Q: The target is cytochrome c oxidase assembly factor 6 homolog: MAAPSMKERQVCWGARDNYWQCLEENAEDASRCQQLRKSFESSCPQQWIKYFDKRRDYLKFKEKFEAGQFQPSKSPANS

The starting minibinder is: GEPVPKVRTKKELLEFIEEARAKSEEIVAQITDPEAKELMNSFYNMQRATLESDPGTKPALQAKAAQIVEFLPILRFMLFKDRAARAAQ

The predicted pose of the binder on its target:
Amino acid sequence: MAAPSMKERQVCWGARDNYWQCLEENAEDASRCQQLRKSFESSCPQQWIKYFDKRRDYLKFKEKFEAGQFQPSKSPANS
Amino acid sequence: GEPVPKVRTKKELLEFIEEARAKSEEIVAQITDPEAKELMNSFYNMQRATLESDPGTKPALQAKAAQIVEFLPILRFMLFKDRAARAAQ
């Protein structure tokens, strides 16, 4: 099976969105979203799950960067 | 942000996918985490495989082009984190 069907992709995307909504509502605390995480993992190929996790990390970084809150260094003595 | 190219055919989108893959390979070559190469290959294989089965409508083609454009910043972010982690060692 080389690629999921369109219907299987839509189920996967729906499960992803439900899990992402739970994270948003719970301050990114994955321990409160375990049932939705399991549904996401069972609905999507593992490689897609890895991609979506990286995409979420990037989107959260971008959100902080646009808000001016990103701090790539913690050293107070240097810029 | 890079602009999303206006693709009108699956052939044009496939050409863009190959161009984006080449740029992605240049970025991934600088990342020490071997999972970056696996992620890149999986992403582009998925995009090619779903392109063949997707409808060839202009909105569908543009949506896929936009997903591909978004992937490069994700790889650049992974490179940034990889370099920051190594500099902290």

A: All structures and binding effects here are model predictions, so experiments might show something different.

Q: The first round swaps binder I74→E. Would skipping it mean missing a better binder?

A: No, predicted binding declines. I74, on helix 3, rests against target Y51, R55 and Y58, and with glutamate there is no reliable docking. A charge probably suits this largely aromatic patch poorly.

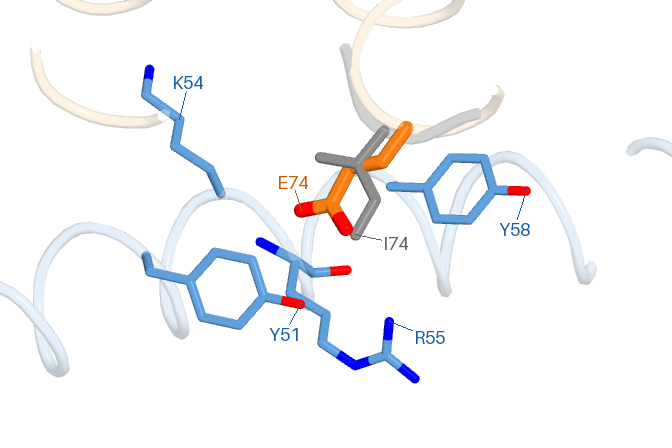
I74→E beside target Y51, K54, R55 and Y58, with the old side chain gray, the new one orange and target residues blue. Here and below, any dashes link polar atoms that lie close in one sampled model; the text follows the consensus of the predictions, so the two can differ.

Q: Would F77→L tighten or loosen the grip?

A: Likely neither, by prediction, so the start remains the running best. F77, on helix 3, touches target D57, Y58 and F61. Leucine still reaches both rings, which apparently suffices.

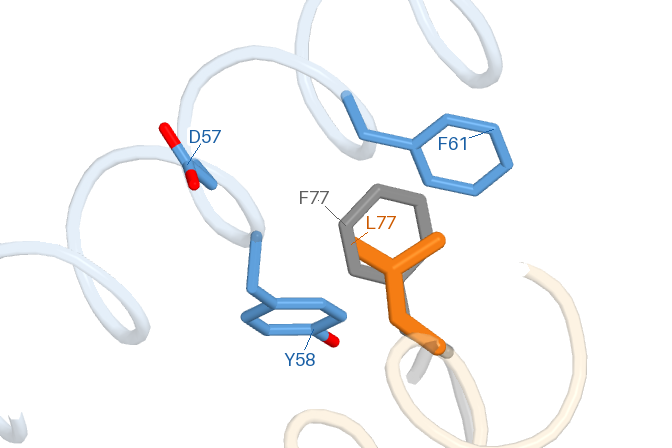
F77→L beside target D57, Y58 and F61.

Q: Do F43→D, D54→T and F80→Y together compromise binding?

A: Yes, modelled binding weakens, and no dependable complex emerges. Binder F43, on helix 2, lies against target Y51, loop residue D54 pairs with target R9, and F80 has no steady partner. Losing the ring or the salt bridge could be responsible.

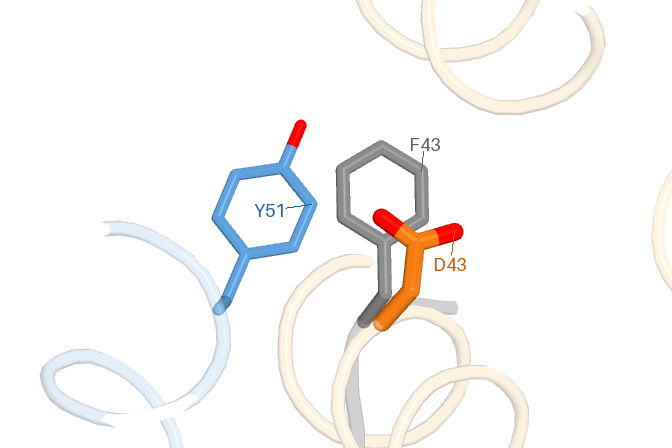
F43→D beside target Y51.

Q: Does F77→V enhance affinity over the running best?

A: No, predicted affinity is comparable, and F77 stays. Like leucine, valine gives up target D57 but keeps hydrophobic contact with Y58 and F61.

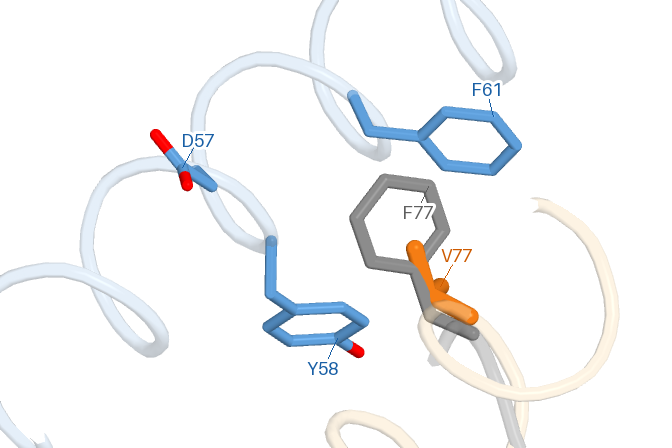
F77→V beside target D57, Y58 and F61.

Q: Would F77→I be worth keeping?

A: No, computed binding declines. Isoleucine meets the same target rings as leucine and valine, while binder M46 gains target Y51 and binder T50 gains target W48. These contacts don't explain the decline.

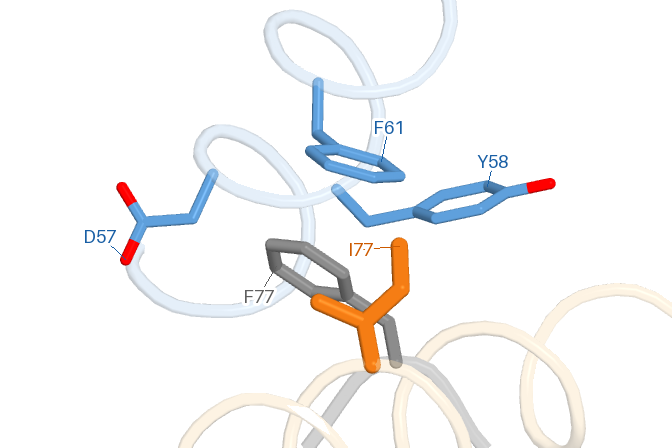
F77→I beside target D57, Y58 and F61.

Q: Claim: E38→Q makes a better binder. Agree or disagree?

A: Disagree; it's predicted to be about equal and isn't retained. E38, on helix 2, only grazes target Q47 and K50, and glutamine makes no lasting contact, so the charge seems to matter little.

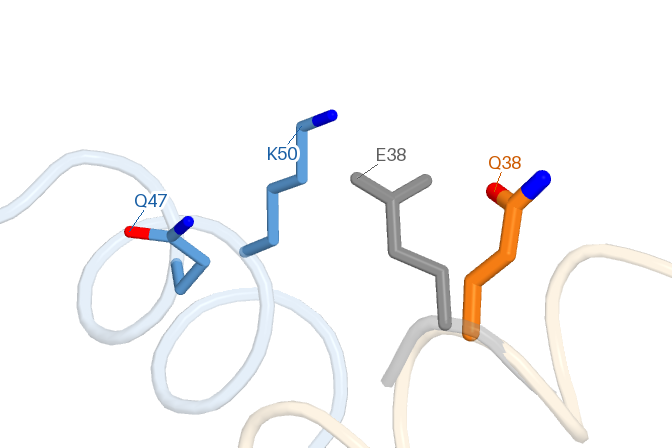
E38→Q beside target Q47 and K50.

Q: Would passing over F43→K, M46→Y and E70→W mean missing a better binder?

A: No, expected binding falls sharply, with no trustworthy placement. In the running best, these positions meet target Y51, W48 and R55 respectively, the last through a salt bridge. Burying a charge, crowding W48 or breaking that bridge might each contribute.

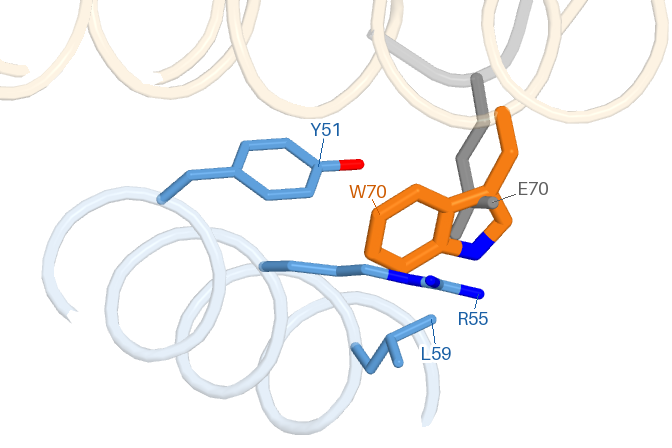
E70→W, laid onto the earlier design's pose, beside target Y51, R55 and L59.

Q: Would F43→Y tighten or loosen the grip?

A: Tighten it, by prediction, making this the running best. Either ring sits against target Y51, and binder K81 now approaches the like-charged target K54. Tyrosine preserves aromatic packing and adds a hydroxyl, but the contacts leave the gain unexplained.

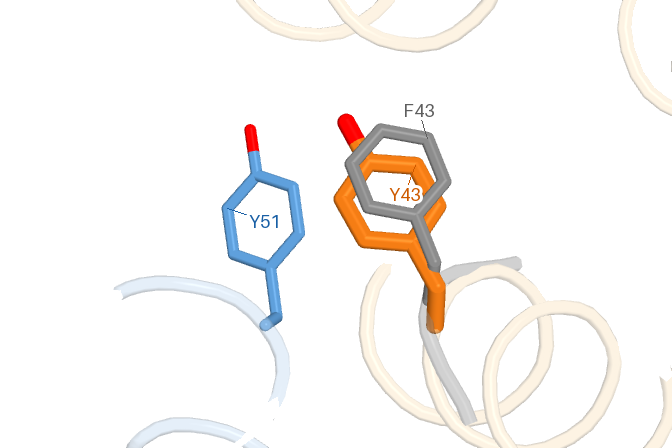
F43→Y beside target Y51.

Q: Do S53→R, Q67→I and F77→K compromise binding?

A: Yes, predicted binding suffers badly, and the docking is uncertain. Binder S53 skims target R9, so arginine could be repelled, while lysine brings charge to where F77 covers target Y58 and F61. Binder Q67 has no regular partner. No single swap can be blamed.

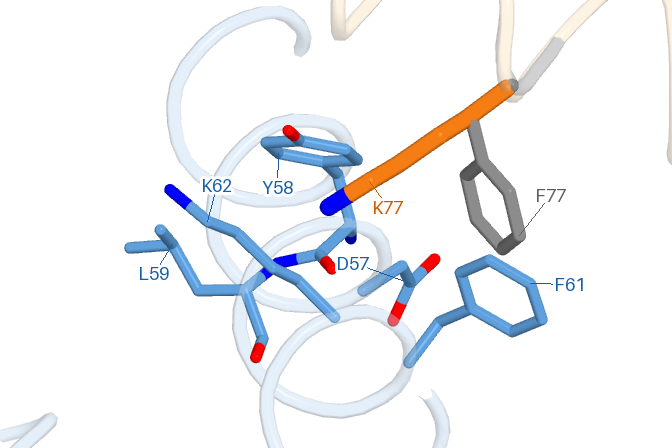
F77→K, laid onto the earlier design's pose, beside target D57, Y58, L59, F61 and K62.

Q: Does combining Y43→I, M46→L and Q67→V enhance affinity?

A: No, computed affinity is comparable, so none carries forward. Binder I43 touches target W48 as well as Y51, L46 keeps target P4 and W48, and position 67 stays uninvolved. Binder E70 regains its bridge to target R55, while binder I74 and K81 leave target K54. In this combination, aliphatic side chains seem adequate.

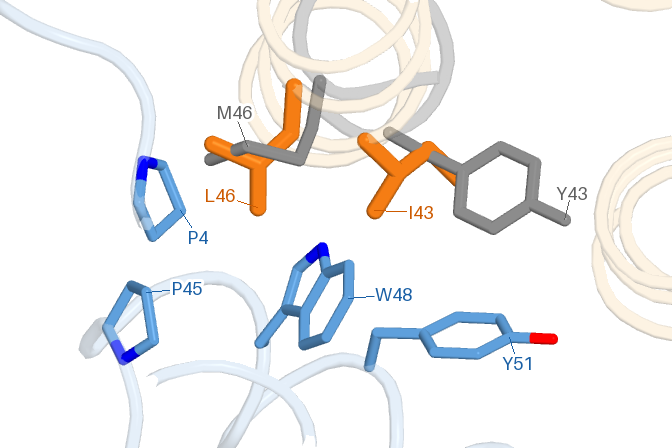
M46→L and Y43→I beside target P4, P45, W48 and Y51.

Q: If P73→M were adopted, would it be worth keeping?

A: Yes, predicted binding improves, and it joins the running best. Both residues contact target Y58, but methionine is longer and more favorable to a helix, which may seat helix 3 better. Binder E70 gains packing and a salt bridge with target R55. Binder K64 moves away from the like-charged target R9, though I74 loses target Y51 and K54.

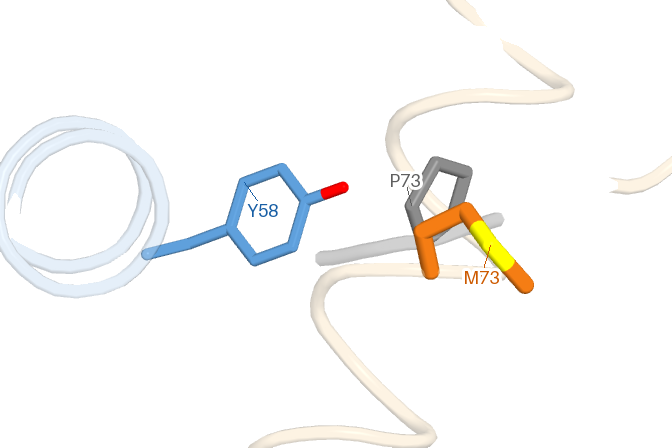
P73→M beside target Y58.

Q: Claim: K11→A, T50→M and K64→Q together beat the running best. Agree or disagree?

A: Agree; modelled binding is far better, and all three carry forward. On helix 2, T50 only brushes target A3, R9 and W48, whereas methionine settles against them all. Binder M46 also gains target A3, and I74 regains target K54. Binder positions 11 and 64 make no steady contact before or after, so the longer side chain at 50 is a plausible contributor, though this round doesn't isolate it.

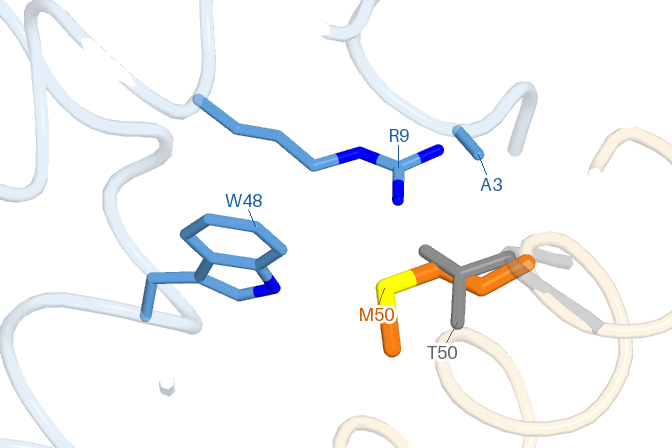
T50→M beside target A3, R9 and W48.

Q: Would leaving out A49→E mean missing a better binder?

A: No, predicted binding declines. Both helix 2 residues touch target A3, and glutamate adds a hydrogen bond to its backbone, but binder M46 loses target P4. The bond may not repay the cost of partly burying a charge.

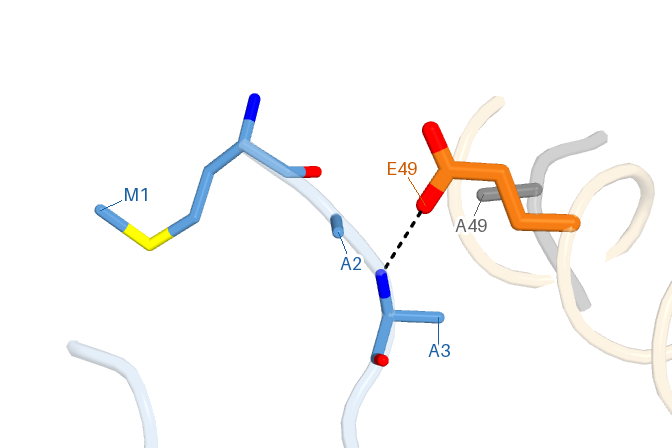
A49→E beside target M1, A2 and A3.

Q: Would F77→I tighten or loosen the current running best's grip?

A: Loosen it greatly, by prediction. Isoleucine again keeps target Y58 and F61 without D57. This time binder L39, M46 and I74 also lose target K50, P4 and K54 respectively, while binder P55 gains target M6, suggesting a wider shift in fit.

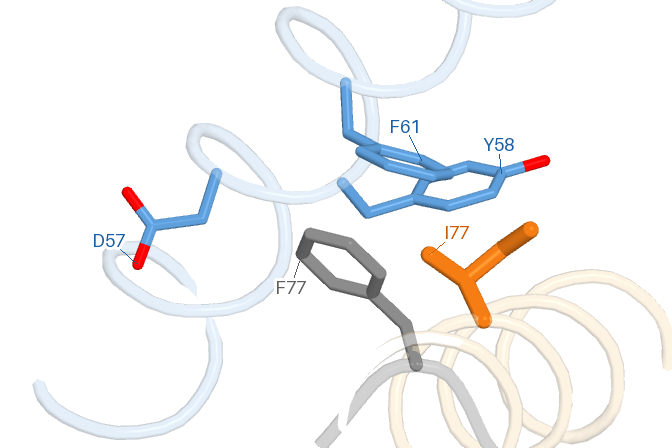
F77→I beside target D57, Y58 and F61.

Q: Does S53→Y compromise binding?

A: Yes, computed binding is weaker. Serine, at the end of helix 2, lightly touches target A3 and R9, and tyrosine finds no stable partner. So small a contact change doesn't clearly account for the result.

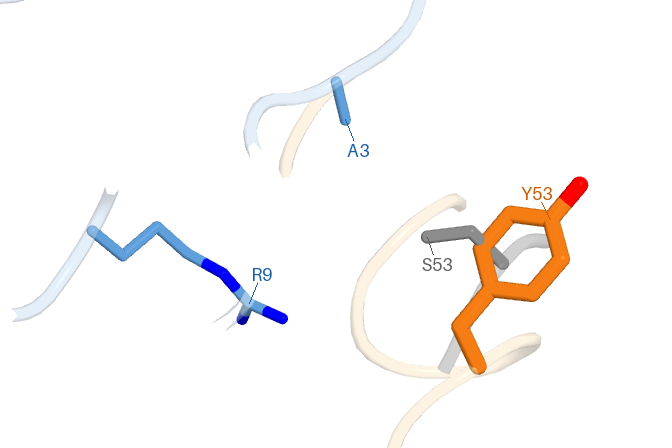
S53→Y beside target A3 and R9.

Q: Does M50→V show enhanced affinity?

A: No, predicted affinity is diminished. Valine loses target W48 and scarcely reaches A3 and R9. This lone swap supports the idea that methionine's length matters.

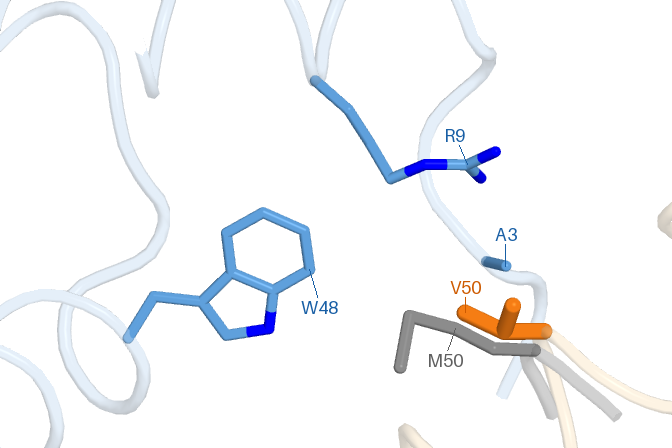
M50→V beside target A3, R9 and W48.

Q: Would F71→L, M73→V and M78→Y be worth adopting together?

A: No, expected binding drops steeply. These helix 3 positions keep their respective target partners, Y51, Y58 and K54, and I74 regains target Y51. However, binder L39 loses target K50, and M46 loses target A3 and P4. Reshaping one helix may unseat its neighbor.

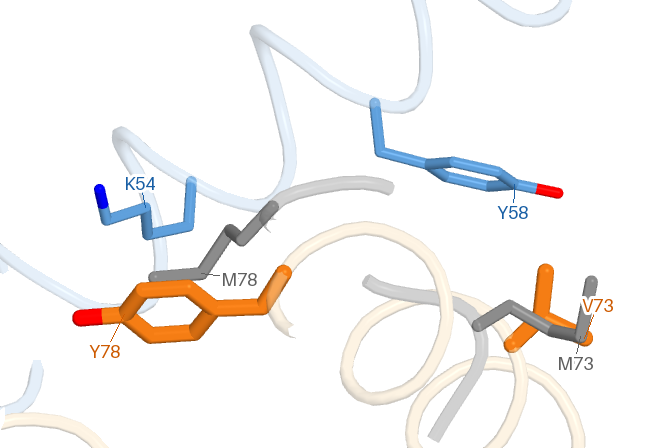
M78→Y and M73→V beside target K54 and Y58.

Q: Claim: Y43→F, M50→L and M78→L make a better binder. Agree or disagree?

A: Disagree; it's predicted to bind worse. Binder F43 keeps target Y51, but L50 misses target W48, L78 hardly reaches target K54, and binder I74 loses K54. The leucines may be too short, although the lost hydroxyl could also count.

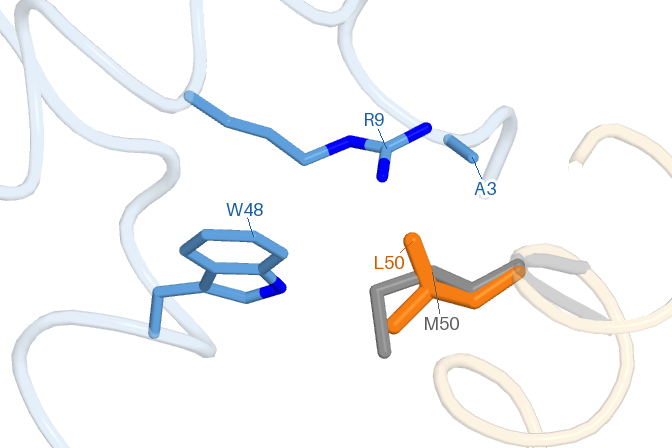
M50→L beside target A3, R9 and W48.

Q: Which design is best overall?

A: The one carrying K11→A, F43→Y, T50→M, K64→Q and P73→M, with a confidently modelled interface and far better predicted binding than the start: GEPVPKVRTKAELLEFIEEARAKSEEIVAQITDPEAKELMNSYYNMQRAMLESDPGTKPALQAQAAQIVEFLMILRFMLFKDRAARAAQ

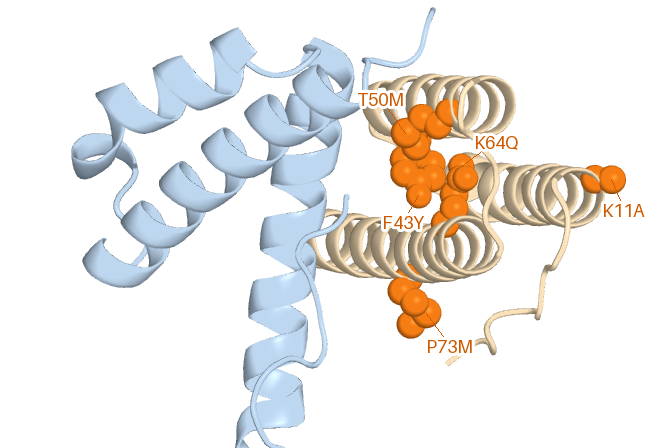
The final complex, with the target pale blue, the binder pale orange and side chains that differ from the start as orange spheres.

Q: What does this target want from a binder?

A: The predictions favor two helices laying mostly hydrophobic side chains over the target's aromatic rings and the nonpolar stems of its lysines and arginines. On binder helix 2, that means L39 against target K50, Y51 and K54, tyrosine at 43 against target Y51, and long, flexible methionines at 46 and 50 reaching target A3 and W48. Small residues are preferred at 49 and 53.

On binder helix 3, they favor F71 against target Y51, M73 and I74 against target Y58, F77 across target Y58 and F61, and M78 along target K54. Binder D54, E70 and K81 add salt bridges to target R9, R55 and D57 respectively, though no round tests any of these alone.

The predictions argue against glutamate at binder positions 49 or 74, valine at 50, tyrosine at 53 and isoleucine at 77. Charges at 43 or 77 also look unfavorable, but that evidence comes only from combined swaps.